Side-chain substitutions in a minibinder against a TOBE domain protein

The target was a TOBE domain-containing protein from Sulfurimonas sp.: MNSIKTQITSISTLNNLNIIESKTHNDTLTMMSLDLPESLKKDSLVKLAIKPTNIMLAKEKIGAFSCENRLEAKIINIEKGELLCSITVEYLQSTLEAIITLNAANSMQLKVNEDITLLIKASDIYIKEILSAGELL

The starting design was a 77-residue helical minibinder: MSEKAKRKVKRLKKMAQKLANAFREADSVQMKQLVIRLHGQPVNYLYSVLEDGLITQKQYDELVENHIKPVEKLFQQ

Modelled complex:
């Protein structure tokens, strides 16, 4: 399961929509949610989860882009199937899987050990778990 | 069912209820479309609970039938 440990930095709510920001050592992440668990507060530590098919890959830095989350990672494994390709990347201390079409993987000429940008929409990230402060020590 | 599983199932039920309420309250096509897009979050969350071994396949199927499918039927109106 794809997950990233982050710390909540802000929560903005209007009616039923919550925009939640969090940070890792390298990046700020944004997510949208209709659910706001009672225990979730600024400075809460969480595991965020992302479905492998919701991760887009970009080989080079791109200018303005509406996708809210851009994470720099390194490809550590590529597994090509008949129609799909599984790309395993390392982001900080996390291992993440992206699933794209074989044709996309071939056209991008992806290689193991190559730097790659993960693009993840705020609507495609969810909180898997809220961690207590003691559990992170 | 473990206490951790019970808490995650309780959260799923709240996510589904919030989703249904947000759809009914939406006052534009664009907001309804956003709610439909965000329903993937409880779907993925529930599947992760199954993948983590916290619930059985039978329990997963019942939760989908009782809490996910009714919301998806609401979107068809």
């Amino acid at each position: 399961m794809n997950s990233i440990k982050t710390q909540i930095t802000s929560i903005s709510t209007l009616n039923n929509l919550n925009i939640i920001e969090s940070k890792t050592h390298n990046d700020t992440l944004t997510m949208m949610s209709l659910d706001l668990p009672e225990s979730l507060k600024k400075d809460s530590l969480v595991k965020l989860a992302i479905k492998p098919t919701n991760i887009m890959l970009a080989k080079e830095k791109i200018g303005a882009f509406s996708c809210e989350n851009r994470l720099e990672a390194k490809i550590i494994n590529i597994e090509k199937g008949e129609l799909l390709c599984s790309i395993t990347v390392e982001y900080l201390q996390s291992t993440l899987e992206a699933i794209i079409t074989l044709n996309a993987a071939n056209s991008m000429q992806l290689k193991v050990n190559e730097d790659i940008t993960l693009l993840i929409k705020a609507s495609d990230i969810y909180i898997k778990e809220i961690l207590s402060a003691g559990e992170l020590l | 069912m473990s206490e951790k599983a019970k808490r995650k199932v309780k959260r799923l039920k709240k996510m589904a209820q919030k989703l249904a309420n947000a759809f009914r309250e939406a006052d534009s096509v664009q907001m309804k479309q956003l709610v439909i897009r965000l329903h993937g979050q409880p779907v993925n969350y529930l599947y992760s609970v199954l993948e983590d071994g916290l619930i059985t396949q039978k329990q997963y199927d019942e939760l989908v039938e009782n809490h996910i499918k009714p919301v998806e039927k609401l979107f068809q109106q």

The binder's first helix lay along target Asn16, the loop carrying Leu34, Asp35 and Pro37, and the strand from Ile127 to Glu129. Its second helix faced target Met32, Leu34, Ser123, Tyr126 and Lys128. All structures and binding outcomes here were predicted by a model, and none was measured experimentally. Each step modified the working design, the best so far, and was compared with it.

1. R11F/L38W/N44L replaced three interface residues. Binder Arg11 had formed a salt bridge with target Asp35 and touched Pro37 and Ile127, Leu38 had packed against target Leu34 and Ser123, and Asn44 against target Tyr126. The predicted loss was large, and the starting design was kept. No reliable binding pose emerged, and the damage could not be assigned among the three.

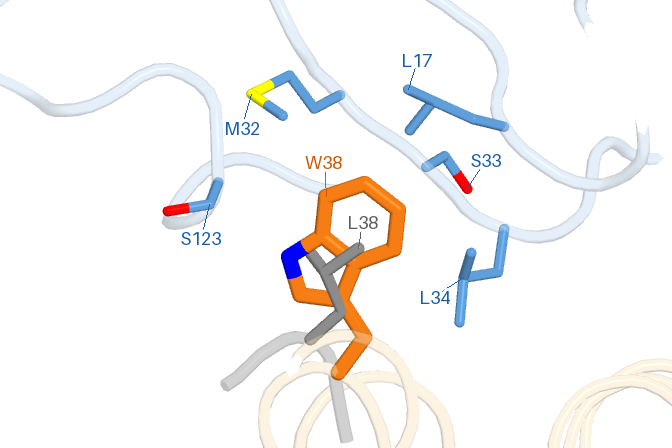
L38W with target Leu17, Met32, Ser33, Leu34 and Ser123, showing the old side chain in gray, the new in orange and the target in blue. Here and below, any dashes link polar atoms that lie close in one sampled model; the description keeps to bonds found in a majority of the models.

2. L38V shortened the binder leucine that lay against target Leu34 and Ser123. Predicted affinity was lower, and the change was discarded. The binder could not be placed with confidence, perhaps because valine, shorter and less suited to a helix, left this patch underfilled.

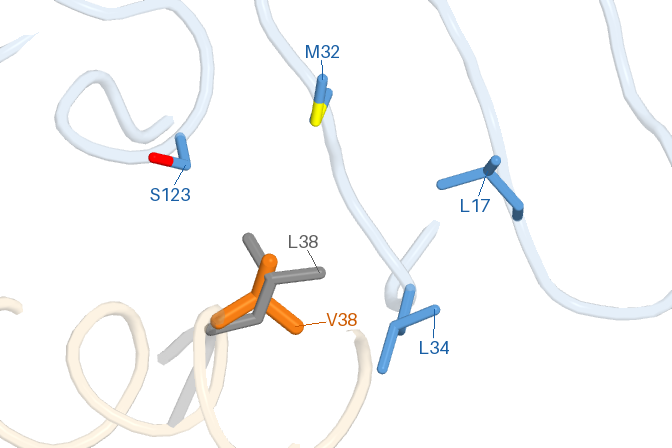
L38V with target Leu17, Met32, Leu34 and Ser123.

3. L38W alone enlarged the same leucine beside target Leu34 and Ser123. It was predicted to destabilize the complex severely and was rejected. The pose was again uncertain, and this substitution sufficed to explain step 1. With both smaller and larger side chains disfavored, the space appeared to fit leucine closely.

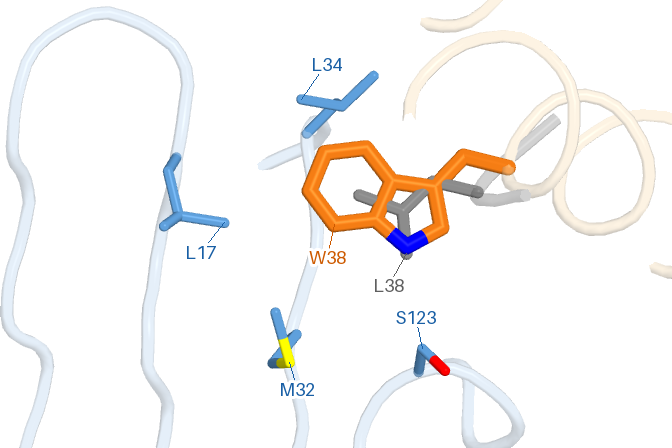
L38W with target Leu17, Met32, Leu34 and Ser123.

4. F23W/N44D/Y45F altered binder Phe23, which had no persistent target contact, Asn44, which lay against target Tyr126, and Tyr45, which touched Tyr126 and Lys128. A predicted gain made this the working design. Asp44 kept its packing and backbone hydrogen bond with target Tyr126 and added a salt bridge to Lys51. Phe45 touched only Tyr126, Trp23 stayed off the interface, and binder Arg37 paired with target Asp124. The new charge pairs offered a plausible explanation, though no substitution was isolated here.

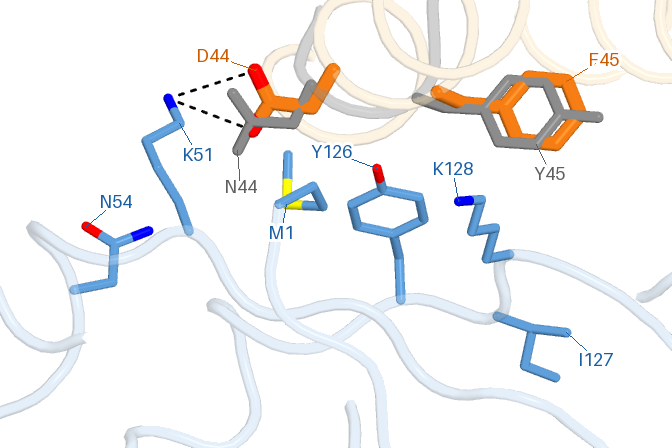
N44D/Y45F with target Lys51, Tyr126, Ile127 and Lys128.

5. R11Y/E51K/D52E changed binder Arg11, paired with target Asp35, Glu51, which grazed target Met1, and Asp52, paired with target Lys128. Predicted affinity was far lower, and none was retained. The model found no dependable pose. Losing the arginine's charge may have mattered, but the other two substitutions could also have contributed.

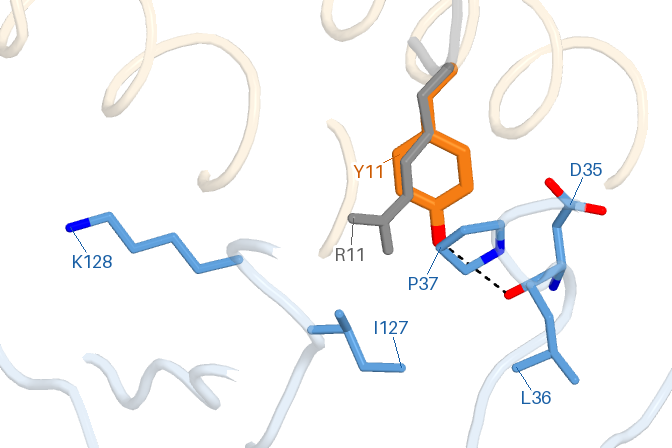
R11Y with target Asp35, Pro37, Ile127 and Lys128.

6. F45Y restored the hydroxyl to the binder ring resting on target Tyr126. Predicted affinity was essentially unchanged, so phenylalanine stayed. Tyrosine packed against the same residue, suggesting that either ring served and that Y45F had contributed little in step 4.

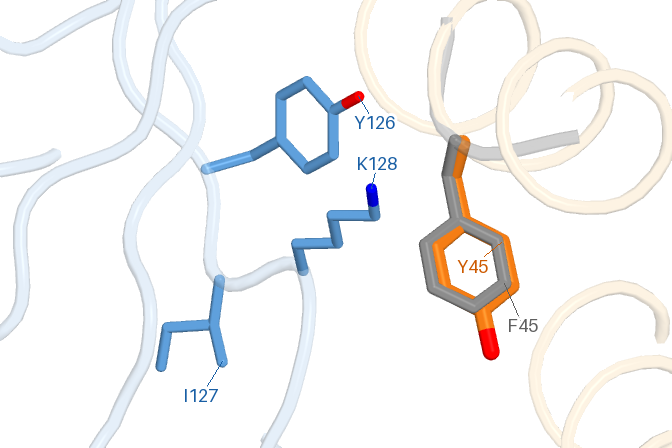
F45Y with target Tyr126, Ile127 and Lys128.

7. R7Y replaced a binder arginine with no lasting target contact. The prediction hardly moved, and the working design stood. Tyr7 only brushed target Ser39, probably too peripheral a contact to matter.

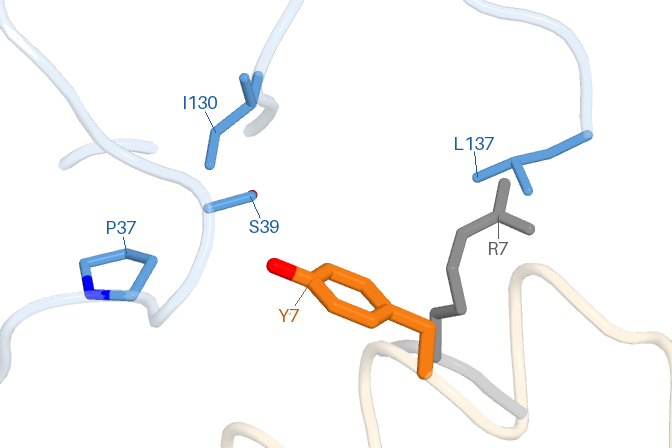
R7Y with target Pro37, Ser39, Ile130 and Leu137.

8. R7E/L19A/S48I changed the noncontacting binder Arg7, Leu19, which grazed target Leu34, and Ser48, which grazed target Tyr126 and Lys128. There was no clear predicted gain or loss, and the set was dropped. Ile48 packed against target Met1, Tyr126 and Lys128, and binder Lys18 reached target Leu34. However, binder Lys4 and Lys14 lost salt bridges to target Glu129 and Glu38, possibly offsetting the added packing.

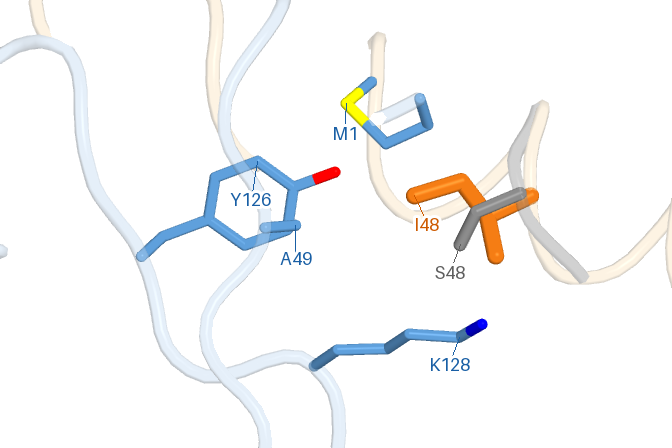
S48I with target Met1, Ala49, Tyr126 and Lys128.

9. R7N/R37Y/F45Y altered binder Arg7, Phe45 on target Tyr126, and Arg37, which bonded to target Ser123 and Asp124 while lying near the like-charged Lys121. The combination was predicted to destabilize the complex and was set aside. Tyr37 made no stable contact, and binder Lys4 and Ala22 lost hold of target Glu129 and Leu34. Since F45Y alone had been neutral and position 7 seemed tolerant, R37Y was the likeliest cause.

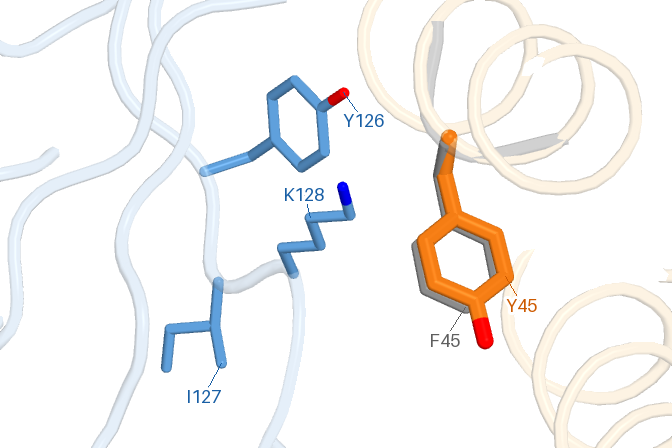
F45Y with target Tyr126, Ile127 and Lys128.

10. V35E put a carboxylate where binder Val35 had packed against target Leu34. A large predicted loss followed, and valine remained. No convincing pose was obtained, consistent with the cost of stripping water from a charge beside a hydrophobic side chain.

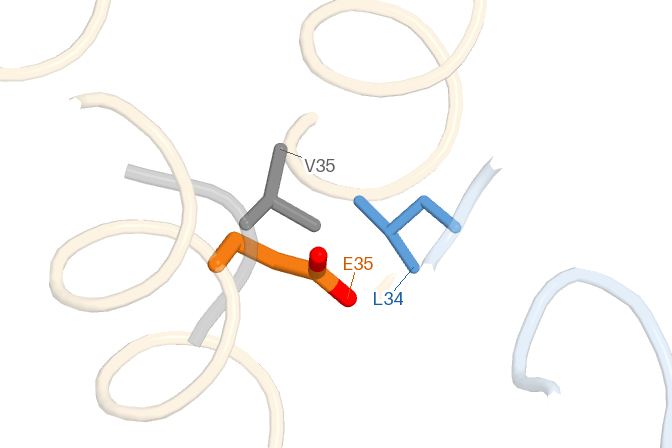
V35E with target Leu34.

11. D44N neutralized the binder aspartate that paired with target Lys51 and lay against Tyr126. Predicted affinity fell, so aspartate was kept. Asn44 still touched both residues but formed no salt bridge. Because the two side chains are nearly identical in shape, this pointed to the charge as a source of the gain in step 4.

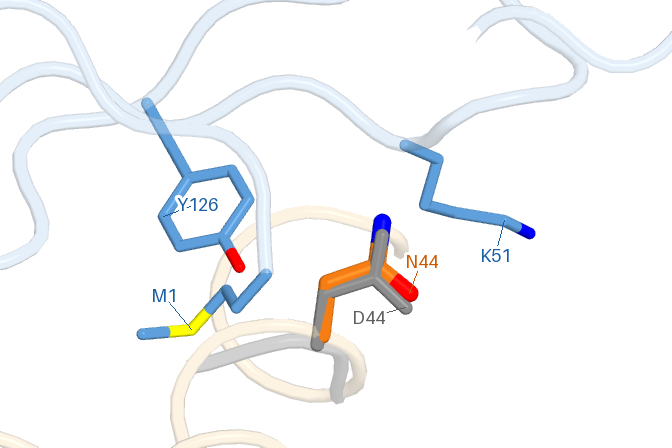
D44N with target Met1, Lys51 and Tyr126.

12. R7Y/M15S/R37N replaced the noncontacting binder Arg7, Met15 on target Asp35, and Arg37 at target Ser123 and Asp124. Predicted affinity stayed about level, and the working design was unchanged. Asn37 lost the arginine's contacts, but Ser15 hydrogen-bonded to target Asp35, and binder Lys18 engaged Asp35 and the Leu36 backbone of the target. These bonds may have compensated, so Arg37 did not appear indispensable.

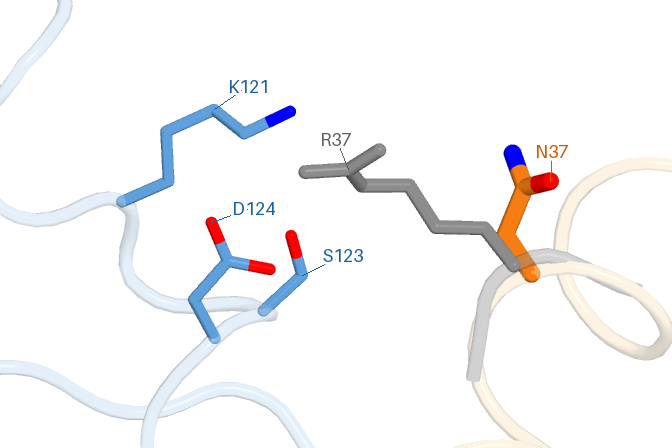
R37N with target Lys121, Ser123 and Asp124.

13. K8M replaced a binder lysine that hydrogen-bonded to the backbone of target Lys128. It was predicted to stabilize the complex and entered the working design. Met8 packed against target Glu129, binder Arg11 took over the backbone bond, and binder Phe45 and Ser48 packed against target Lys128. Removing a positive charge near that lysine may have allowed a closer fit, outweighing lost bonds to target Glu38 and Ile125.

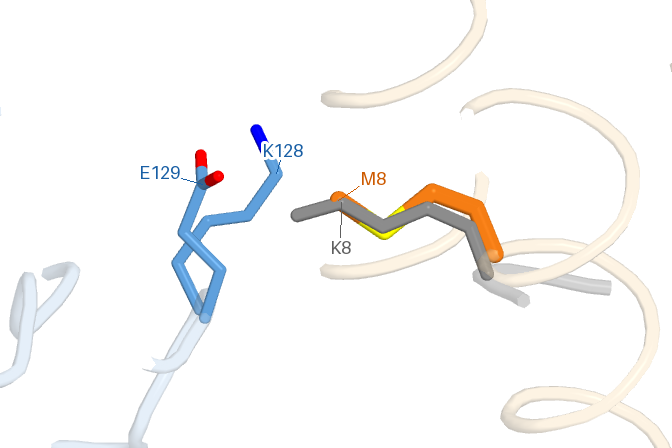
K8M with target Lys128 and Glu129.

14. E25N shortened and neutralized the binder glutamate hydrogen-bonded to target Asn16. The predicted effect was negligible, and glutamate stayed. Asn25 scarcely reached Asn16, suggesting that this bond at the rim was worth little.

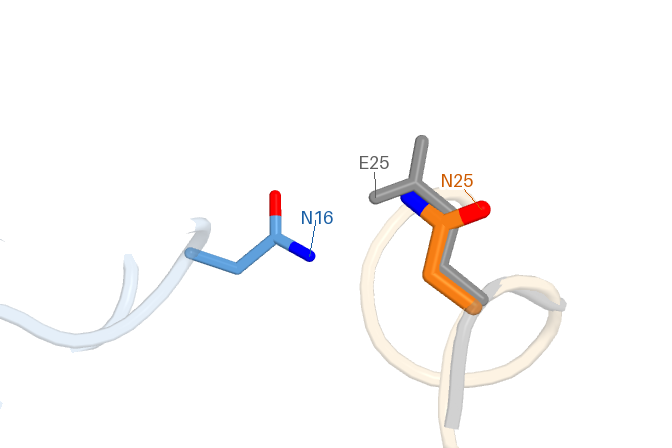
E25N with target Asn16.

15. N66D added a charge in the binder's third helix, where Asn66 had no regular target contact. Predicted affinity was much the same, and the change was not adopted. Asp66 likewise stayed clear of the target, although binder Leu19 lost its packing against target Leu34.

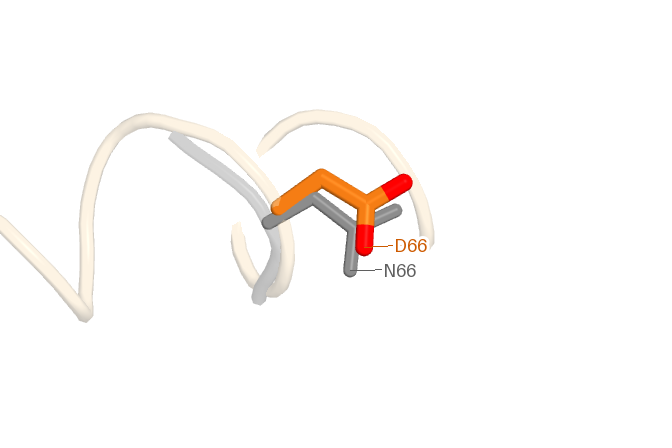
N66D, with no target residue close enough to be drawn.

16. L19S put a small polar residue in place of the binder leucine that packed against target Leu34. Predicted affinity was higher, and the substitution was carried forward. Ser19 made only a glancing contact with that leucine, so the contacts did not explain the gain. Alanine here had brought no net benefit in step 8, though alongside other changes.

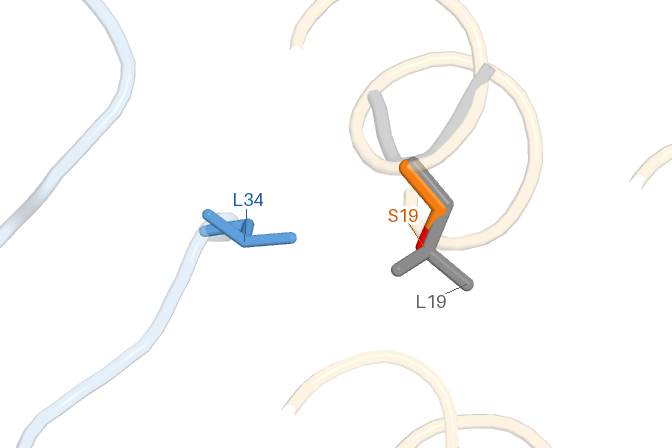
L19S with target Leu34.

17. M15I introduced a branched side chain where binder Met15 lay against target Asp35. The result was a predicted loss, and methionine was retained. Ile15 still touched Asp35 and new polar bonds formed elsewhere, but binder Arg11 and Lys18 no longer packed against target Pro37 and Leu34. Branching near the backbone, absent from methionine and from the serine of step 12, may have disturbed the helix's fit along this loop.

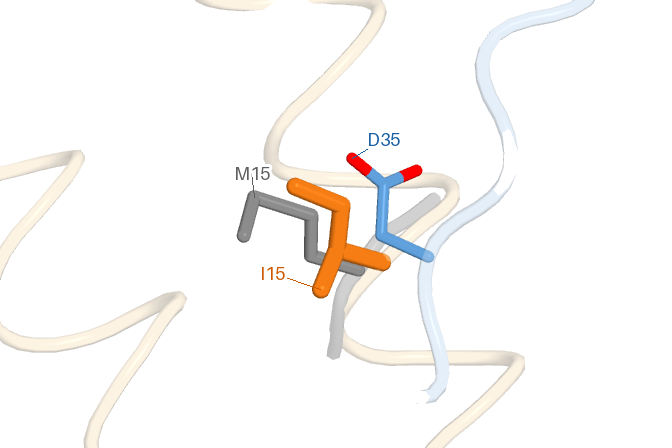
M15I with target Asp35.

18. K14R changed a binder lysine that lightly touched target Asp35 and Glu38. The complex was predicted to be about as stable as before, and lysine was kept. Arg14 formed a salt bridge with target Asp35 and a hydrogen bond to the Leu36 backbone. Binder Asp44 lost its backbone bond to target Tyr126 and Ser48 its packing on Lys128, so one helix may have gained at the other's expense.

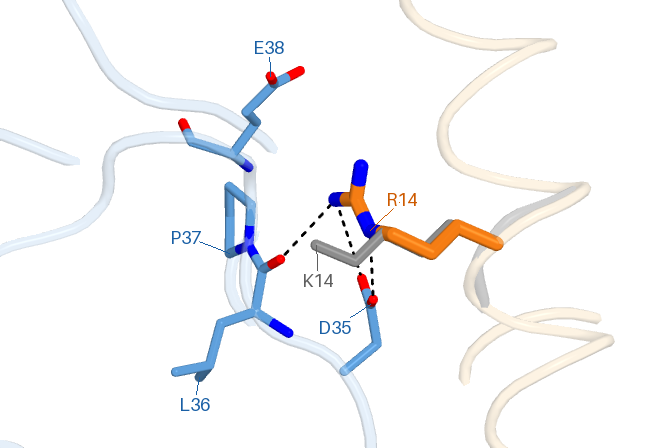
K14R with target Asp35, Leu36, Pro37 and Glu38.

19. Q17K/K18L/R37D changed the noncontacting binder Gln17, Lys18 on target Leu34 and Asp35, and Arg37 at target Ser123 and Asp124. Predicted affinity dropped, and the set was rejected. Leu18 touched only Asp35, while Lys17 and Asp37 held no target contact. Both K18L and R37D removed a positive charge near a target aspartate, and either could have been responsible.

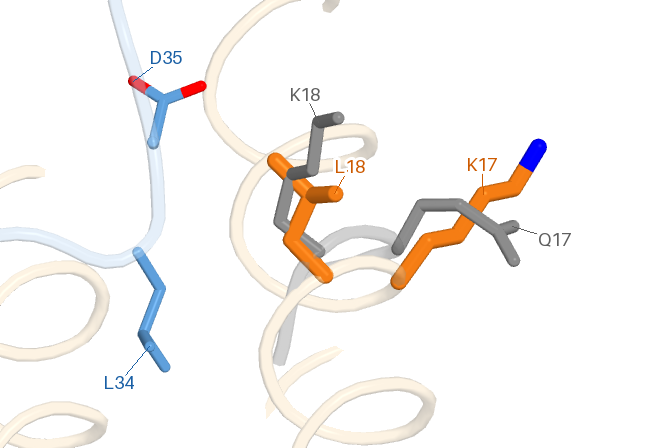
Q17K/K18L with target Leu34 and Asp35.

The best design came from step 16 and carried K8M/L19S/F23W/N44D/Y45F. Its interface was modelled with confidence, and its predicted affinity was far higher than at the start. Its sequence was: MSEKAKRMVKRLKKMAQKSANAWREADSVQMKQLVIRLHGQPVDFLYSVLEDGLITQKQYDELVENHIKPVEKLFQQ

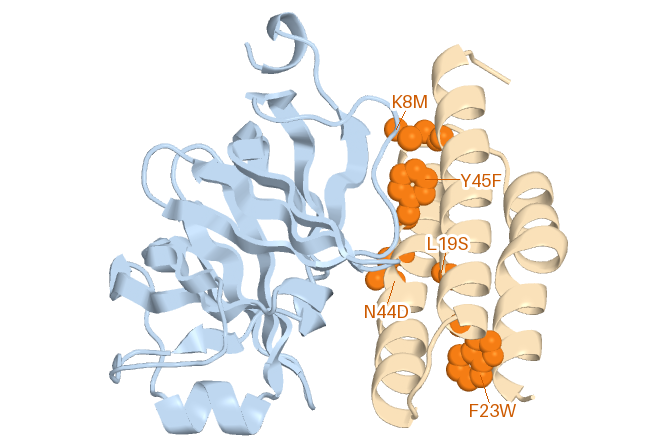
The final complex, with the target in pale blue, the binder in pale orange and the side chains that differ from the start as orange spheres.

For this target, the predictions favored a hydrophobic center bordered by complementary charges. On the binder, they favored leucine at position 38 against target Met32, Leu34 and Ser123, aspartate at 44 opposite target Lys51, and either phenylalanine or tyrosine at 45 on target Tyr126. Methionine was preferred to lysine at 8 and to isoleucine at 15, and serine to leucine at 19. Binder Arg11, Arg37 and Asp52 paired with target Asp35, Asp124 and Lys128, and Gln41 bonded to the target backbone, but none was tested alone. Binder positions 7, 14, 25 and 66 tolerated the single substitutions tried. The predictions argued most clearly against resizing binder Leu38, placing an acid at 35 near target Leu34, or neutralizing Asp44, and suggested caution in replacing Arg11 with an aromatic residue.